Client: My target is 7,8-dihydroneopterin aldolase from Microbacteriaceae: MSEVGRDTIAGNTERLPEDRITLTGLEVFAHHGVFGFEREQGQRFLIDAEVAVNLNGTGDEIARTVHYGELAEAIHAAVAQDPVDLIETVAERVAATALAFAGVREARITVHKPNAPINLTFADVSVTVVRYASEPKEVAE

The starting binder is a nanobody: QLQLVESGGGLVQAGGSMRLSCAASRNVRYNPVGWHRQAPGKQRELVAKIIVRRIDYADSVKGRFTISRDNTKNTVYLQMNSLKVEDTAVYYCAAWDYITVAWYWGQGTQVTVSS

A model of the two together, with the target as the first chain:
Amino acid sequence: MSEVGRDTIAGNTERLPEDRITLTGLEVFAHHGVFGFEREQGQRFLIDAEVAVNLNGTGDEIARTVHYGELAEAIHAAVAQDPVDLIETVAERVAATALAFAGVREARITVHKPNAPINLTFADVSVTVVRYASEPKEVAE
Amino acid sequence: QLQLVESGGGLVQAGGSMRLSCAASRNVRYNPVGWHRQAPGKQRELVAKIIVRRIDYADSVKGRFTISRDNTKNTVYLQMNSLKVEDTAVYYCAAWDYITVAWYWGQGTQVTVSS
């Protein structure tokens, strides 16, 4: 049936095993959503972030590695502000934020919206993106 | 759209100091911001950036340049001390726009360091 997409991405990302920093369940209250009531009332979002870094050779020196406290604060700031329509956009924003930290080579971000206004019974809805450090993209003014 | 306007550039003697300013068209209090520069014939390079409380500098400017932010004026600064001829470049302010998920750039301000 479908082998769609996996071969092209997986083959391009093969690397030596890498150390990771994981932040799970960071709660952020924010106003993302397409509906007016979401923009007015807000809701809780949860963020999972897993970043690939090299922890070897840091020698207990915070300035030589990604500080998880600084990362968490940056992610919280990125999610709490400037409402957008889609949690996909929020996930992209968080991935770019994590990748801006020196030494981060990969960011796996999940944005949870458990109170999404869907008229069905469910426990959660989320979006996951995986992004890699690469050449900066040009941005139009 | 987020707009950025640099100022403060000009001609300065080697060993001198200069402060660049970048005025943002709206609040960038918690947005990632930075300064980049491009010398003639060279690629644009990062000089300094702020991500909330994290500040990073290019190795070539550490100890000489200081980035800072005045949130009451929506302004980002680059204080440049002990300037060298190699610091001659057009300096660009950059700020992250959370809405469009993209970096936005100013038009640049020229810094020329004479020996």
């Amino acid at each position: 049936m479908s082998e769609v997409g996996r071969d092209t991405i997986a083959g391009n990302t093969e690397r030596l095993p890498e150390d990771r920093i994981t932040l799970t369940g960071l709660e952020v209250f924010a106003h993302h959503g397409v509906f007016g009531f979401e923009r007015e009332q807000g809701q809780r979002f949860l963020i999972d972030a897993e970043v690939a870094v090299n922890l070897n050779g840091t020698g207990d020196e915070i300035a030589r590695t990604v500080h998880y406290g600084e990362l968490a604060e940056a992610i919280h700031a990125a999610v709490a502000q400037d409402p957008v329509d889609l949690i996909e956009t929020v996930a992209e924003r968080v991935a770019a934020t994590a990748l801006a930290f020196a030494g981060v080579r990969e960011a796996r971000i999940t944005v949870h919206k458990p109170n999404a206004p869907i008229n069905l019974t469910f426990a959660d809805v989320s979006v996951t993106v995986v992004r890699y450090a690469s050449e900066p993209k040009e941005v139009a003014e | 759209q987020l707009q950025l306007v640099e100022s403060g550039g000009g001609l300065v003697q080697a060993g001198g100091s200069m402060r660049l300013s970048c005025a943002a068209s709206r609040n960038v209090r918690y947005n990632p911001v930075g300064w980049h520069r491009q010398a003639p014939g060279k690629q644009r390079e990062l000089v300094a950036k702020i991500i909330v409380r994290r500040i990073d500098y290019a190795d070539s400017v550490k100890g000489r340049f200081t980035i800072s932010r005045d949130n009451t004026k929506n302004t980002v600064y680059l204080q440049m001390n002990s300037l060298k001829v190699e610091d001659t470049a057009v300096y660009y302010c950059a700020a992250w726009d959370y809405i469009t998920v993209a970096w936005y750039w100013g038009q640049g301000t020229q810094v020329t360091v004479s020996s």

Where does it sit?

Consultant: Against the target helices carrying E70 to A78 and T89 to A100, and their neighbouring loops. Numbering is sequential along each chain, with no antibody scheme. Every structure and outcome here is computed, not measured in a laboratory.

Client: The first trial is Y30N, in CDR1, where tyrosine rests against target Q81. How does it affect the favourability of binding?

Consultant: Predicted favourability rises sharply, making this the current lead. Asparagine hydrogen-bonds to Q81 and touches target A77, so a compact amide probably suits this polar partner better than a ring.

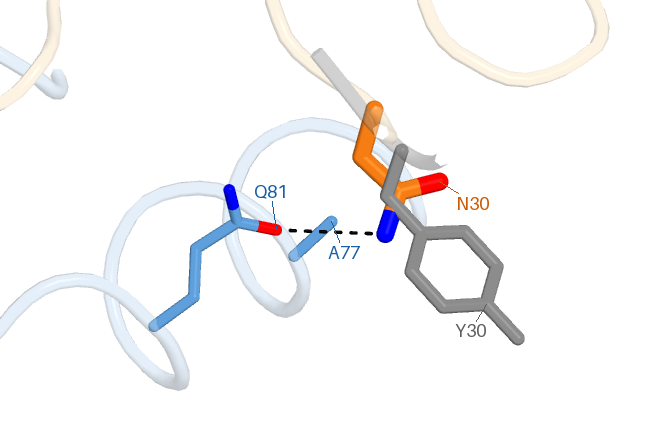
Y30N beside target A77 and Q81, with the old side chain gray, the new one orange and target residues blue. Throughout, dashed lines are the polar contacts of just the one model drawn; the text counts only contacts that most of the models share.

Client: In CDR2, I51 lies against target A100 and F101. Is I51G an improvement?

Consultant: No, a large predicted regression. No reliable pose emerges, plausibly because glycine leaves nothing to cover that hydrophobic patch.

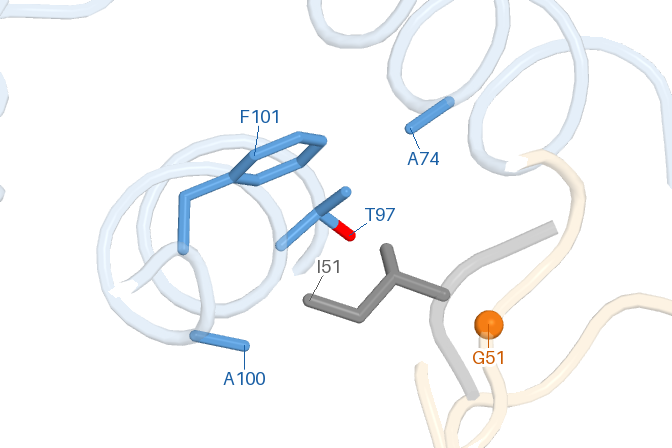
I51G laid onto the earlier pose, with target A74, T97, A100 and F101.

Client: In CDR3, Y98 contacts target A78, Q81, D82 and R93, its backbone hydrogen-bonding to R93. Does Y98D compromise binding?

Consultant: Yes, modelled binding suffers. Aspartate touches target T89 and forms a salt bridge with R93, but the pose shifts: CDR1 gains contacts with target D82 while binder V52 leaves target A74. The charge pair apparently cannot replace the ring's broad packing.

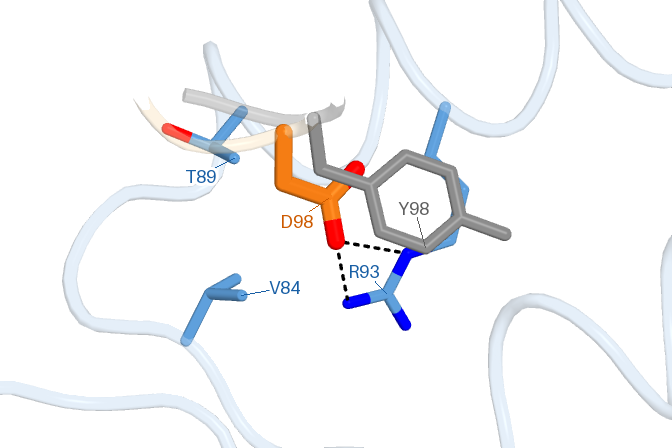
Y98D with target V84, T89 and R93, the old binder laid onto the new pose.

Client: Binder R53 forms a salt bridge with target E73. Does R53E bind less well than the current lead?

Consultant: Yes, far less well in the prediction. Glutamate finds no lasting contact, and E73 probably repels it.

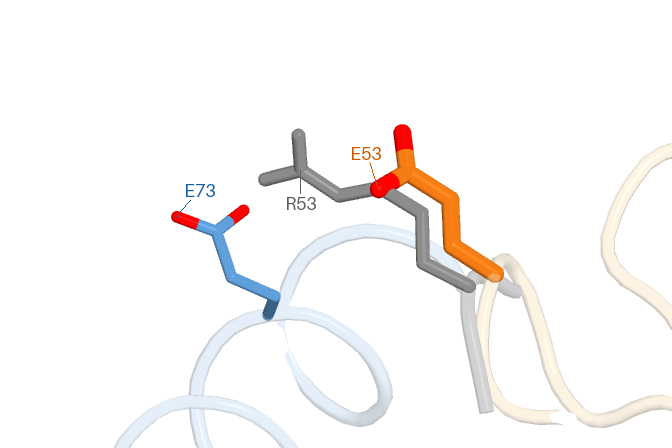
R53E with target E73.

Client: Binder N30 meets target A77 and Q81, and R53 pairs with target E73. How do N30S and R53Q together affect favourability?

Consultant: It is predicted to fall steeply, with no dependable pose. Serine may be too short to reach Q81, but this trial cannot separate the replacements.

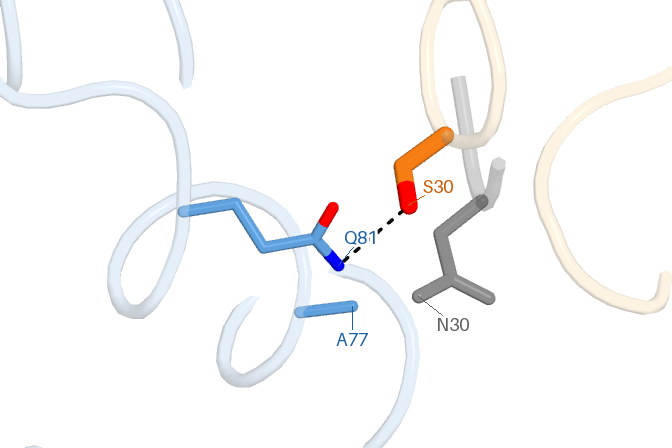
N30S with target A77 and Q81.

Client: Binder R54 lies along target E70 and F101, forming a salt bridge with E70 and a hydrogen bond to target A63's backbone. Does R54G improve binding?

Consultant: No, computed binding is much worse, and the pose becomes uncertain. Glycine removes both charge and packing, and may loosen the loop too.

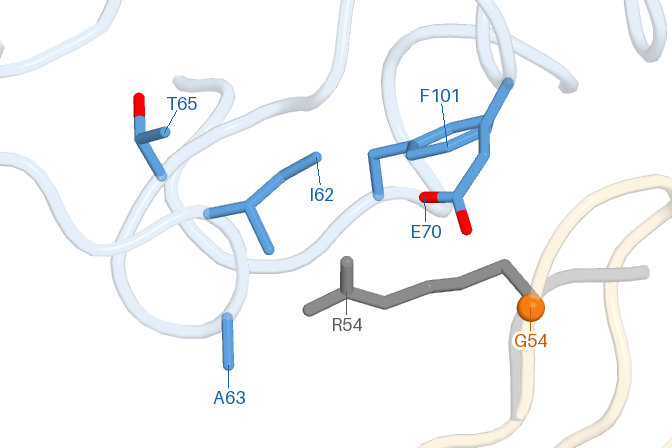
R54G laid onto the earlier pose, with target I62, A63, T65, E70 and F101.

Client: Binder R29's backbone hydrogen-bonds to target Q81, while Y98 spans target A78, Q81, D82 and R93. Does combining R29K and Y98L compromise binding?

Consultant: Yes, severely, by prediction. Lysine has no stable contact, and leucine loses D82 while keeping tyrosine's other partners. Either loss could matter.

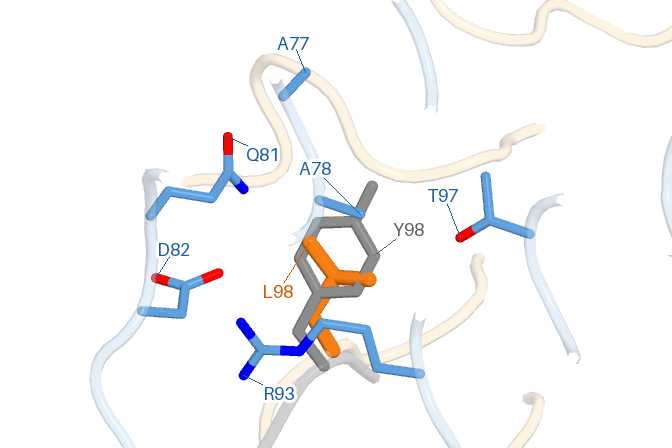
Y98L with target A77, A78, Q81, D82, R93 and T97.

Client: N30D changes the asparagine that touches target A77 and hydrogen-bonds to Q81. Does it bind less well?

Consultant: Yes, it is expected to bind far less well. The A77 contact survives, but the hydrogen bond goes. Aspartate is similar in size, so its charge or its missing hydrogen-bond donor is the likely cause.

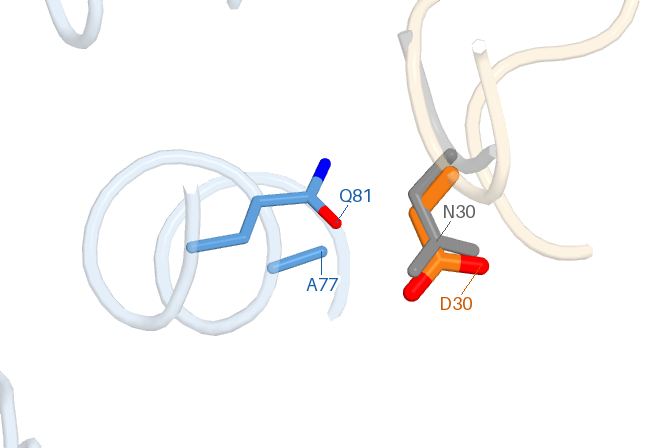
N30D with target A77 and Q81.

Client: Binder V101 leans on target E92. What does V101A do to favourability?

Consultant: It goes up in the prediction, so V101A joins Y30N in the current lead. Alanine still touches E92, and binder W96 now does too, although binder N31 loses its hydrogen bond to target Q81. Less bulk may let CDR3 settle closer to the helix.

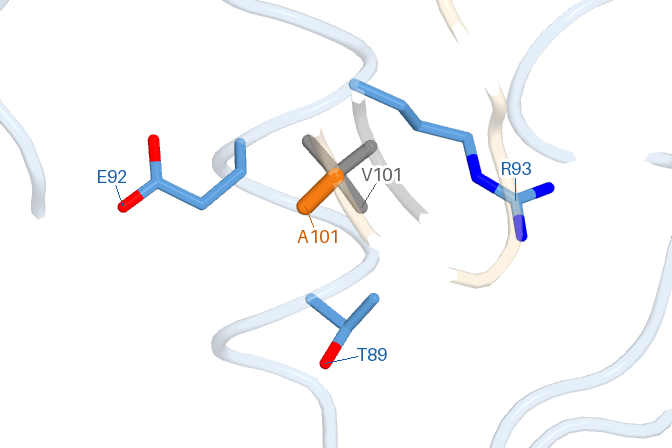
V101A with target T89, E92 and R93.

Client: Binder D56 only grazes target A102. Is D56F an improvement?

Consultant: No, a major computed regression. Phenylalanine merely brushes target A63 and E70, and the binder moves. Its K49 and I51 leave target A100 for E70, with I51 also reaching target A74. The bulky ring seems to disturb useful contacts while adding little.

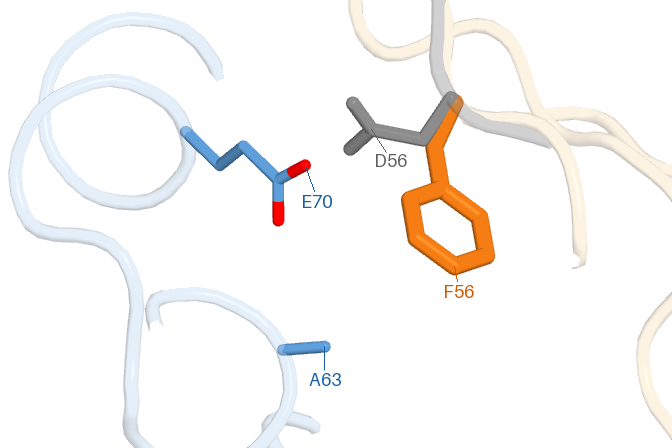
D56F with target A63 and E70, the old binder laid onto the new pose.

Client: Binder I51 covers target A100 and F101, whereas the binder's own A102 has no consistent partner. Do I51V and A102F together compromise binding?

Consultant: Yes, predicted binding is far poorer, with no trustworthy pose. Valine might underfill the patch, or phenylalanine might crowd CDR3, but no contacts are available to decide.

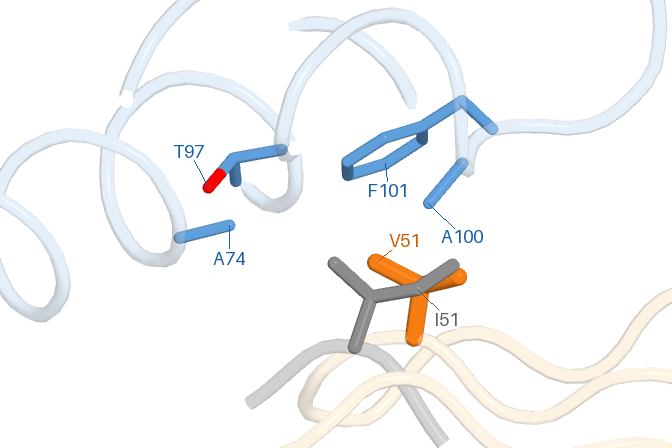
I51V with target A74, T97, A100 and F101.

Client: Binder W96 touches target E92, R93 and A96, and Y98 still spans target A78, Q81, D82 and R93. Does W96L with Y98F bind less well?

Consultant: No, it is predicted to bind better, and both replacements enter the current lead. Leucine keeps only A96, while phenylalanine preserves tyrosine's contacts without the hydroxyl. Binder N31 regains its bond to Q81, and binder P32 and A101 reach target T97 and R93, respectively. Trimming bulk may improve the fit, though neither replacement can be credited alone.

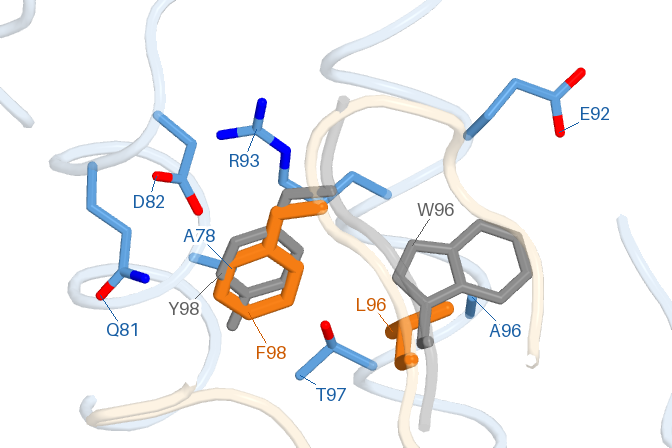
W96L and Y98F with target A78, Q81, D82, E92, R93, A96 and T97.

Client: R53A replaces the arginine paired with target E73. How does favourability respond?

Consultant: It is essentially unaffected in the prediction, and the current lead stays. Alanine scarcely reaches E73, so the salt bridge looks dispensable here. That suggests R53E suffers mainly from its negative charge.

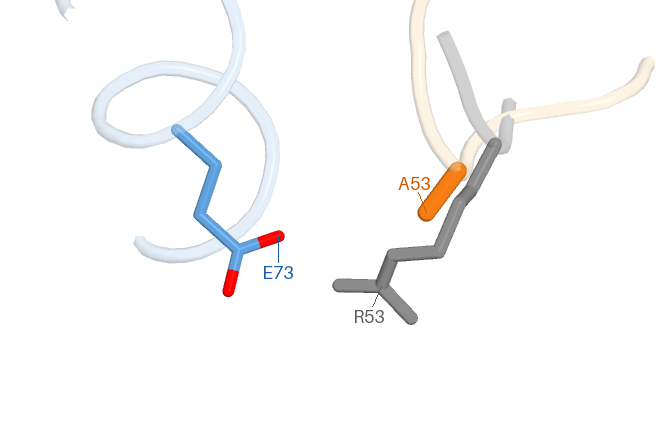
R53A with target E73.

Client: Binder Y104 rests on target V139. Does Y104V improve binding?

Consultant: No, modelled binding is about the same, so tyrosine stays. Valine makes no persistent contact, and binder R44 loses its salt bridge to target E138, while binder L96 gains target T97. Contacts with the target's tail probably contribute little.

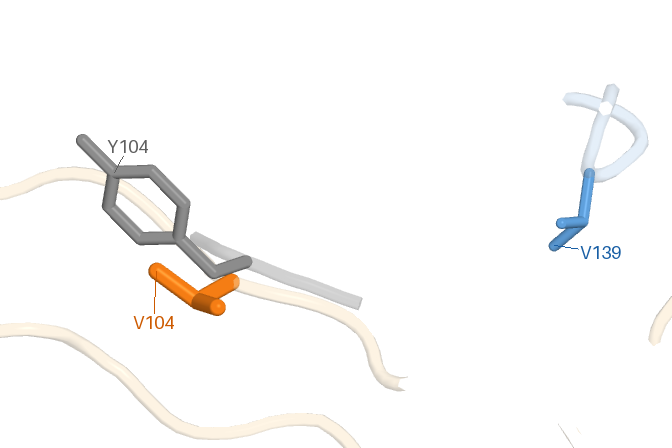
Y104V with target V139.

Client: Binder R54 still lies against target E70 and F101, pairing with E70's charge. Does R54K compromise binding?

Consultant: No, it roughly matches the current lead in the prediction, and arginine is retained. Lysine preserves the packing and salt bridge, suggesting that either long, positive side chain serves.

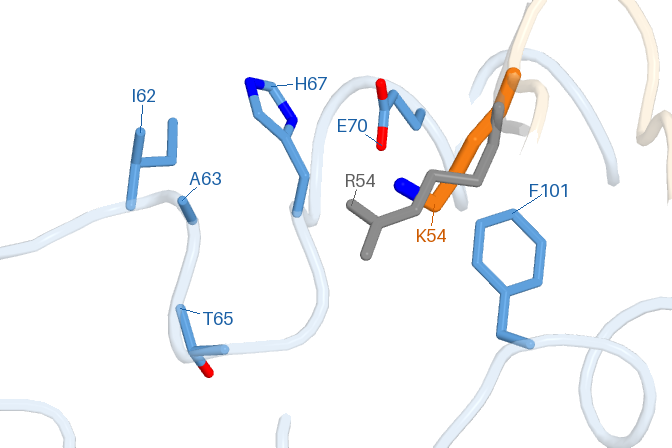
R54K with target I62, A63, T65, H67, E70 and F101.

Client: Which design ranks highest overall?

Consultant: The one carrying Y30N, W96L, Y98F and V101A, with a confidently modelled interface and far better predicted binding than the start: QLQLVESGGGLVQAGGSMRLSCAASRNVRNNPVGWHRQAPGKQRELVAKIIVRRIDYADSVKGRFTISRDNTKNTVYLQMNSLKVEDTAVYYCAALDFITAAWYWGQGTQVTVSS

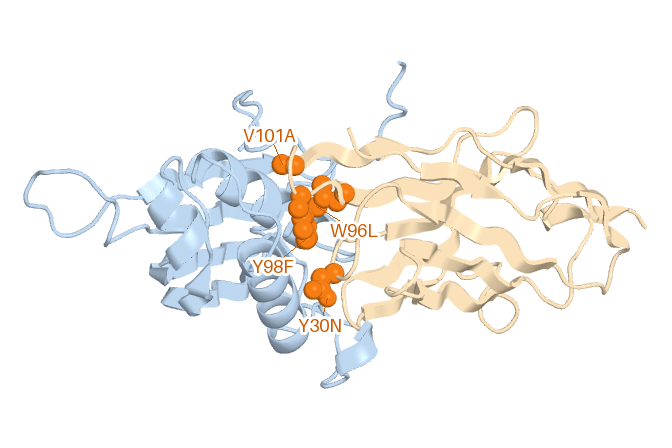
The final complex, with the target pale blue, the binder pale orange and side chains that differ from the start as orange spheres.

Client: What does this target want from a binder?

Consultant: The predictions favour a neutral amide at binder position 30 for target Q81, isoleucine at 51 over target A100 and F101, and a long, positive side chain at 54 for target E70. In CDR3, they favour an aromatic ring at 98 against target A78, Q81, D82 and R93, and a small residue at 101 beside target E92. Leucine at 96 is supported only alongside phenylalanine at 98.

Binder position 53 tolerates alanine, and 104 tolerates valine. The predictions argue against negative charge at 30, 53 or 98, glycine at 51 or 54, and a bulky ring at 56.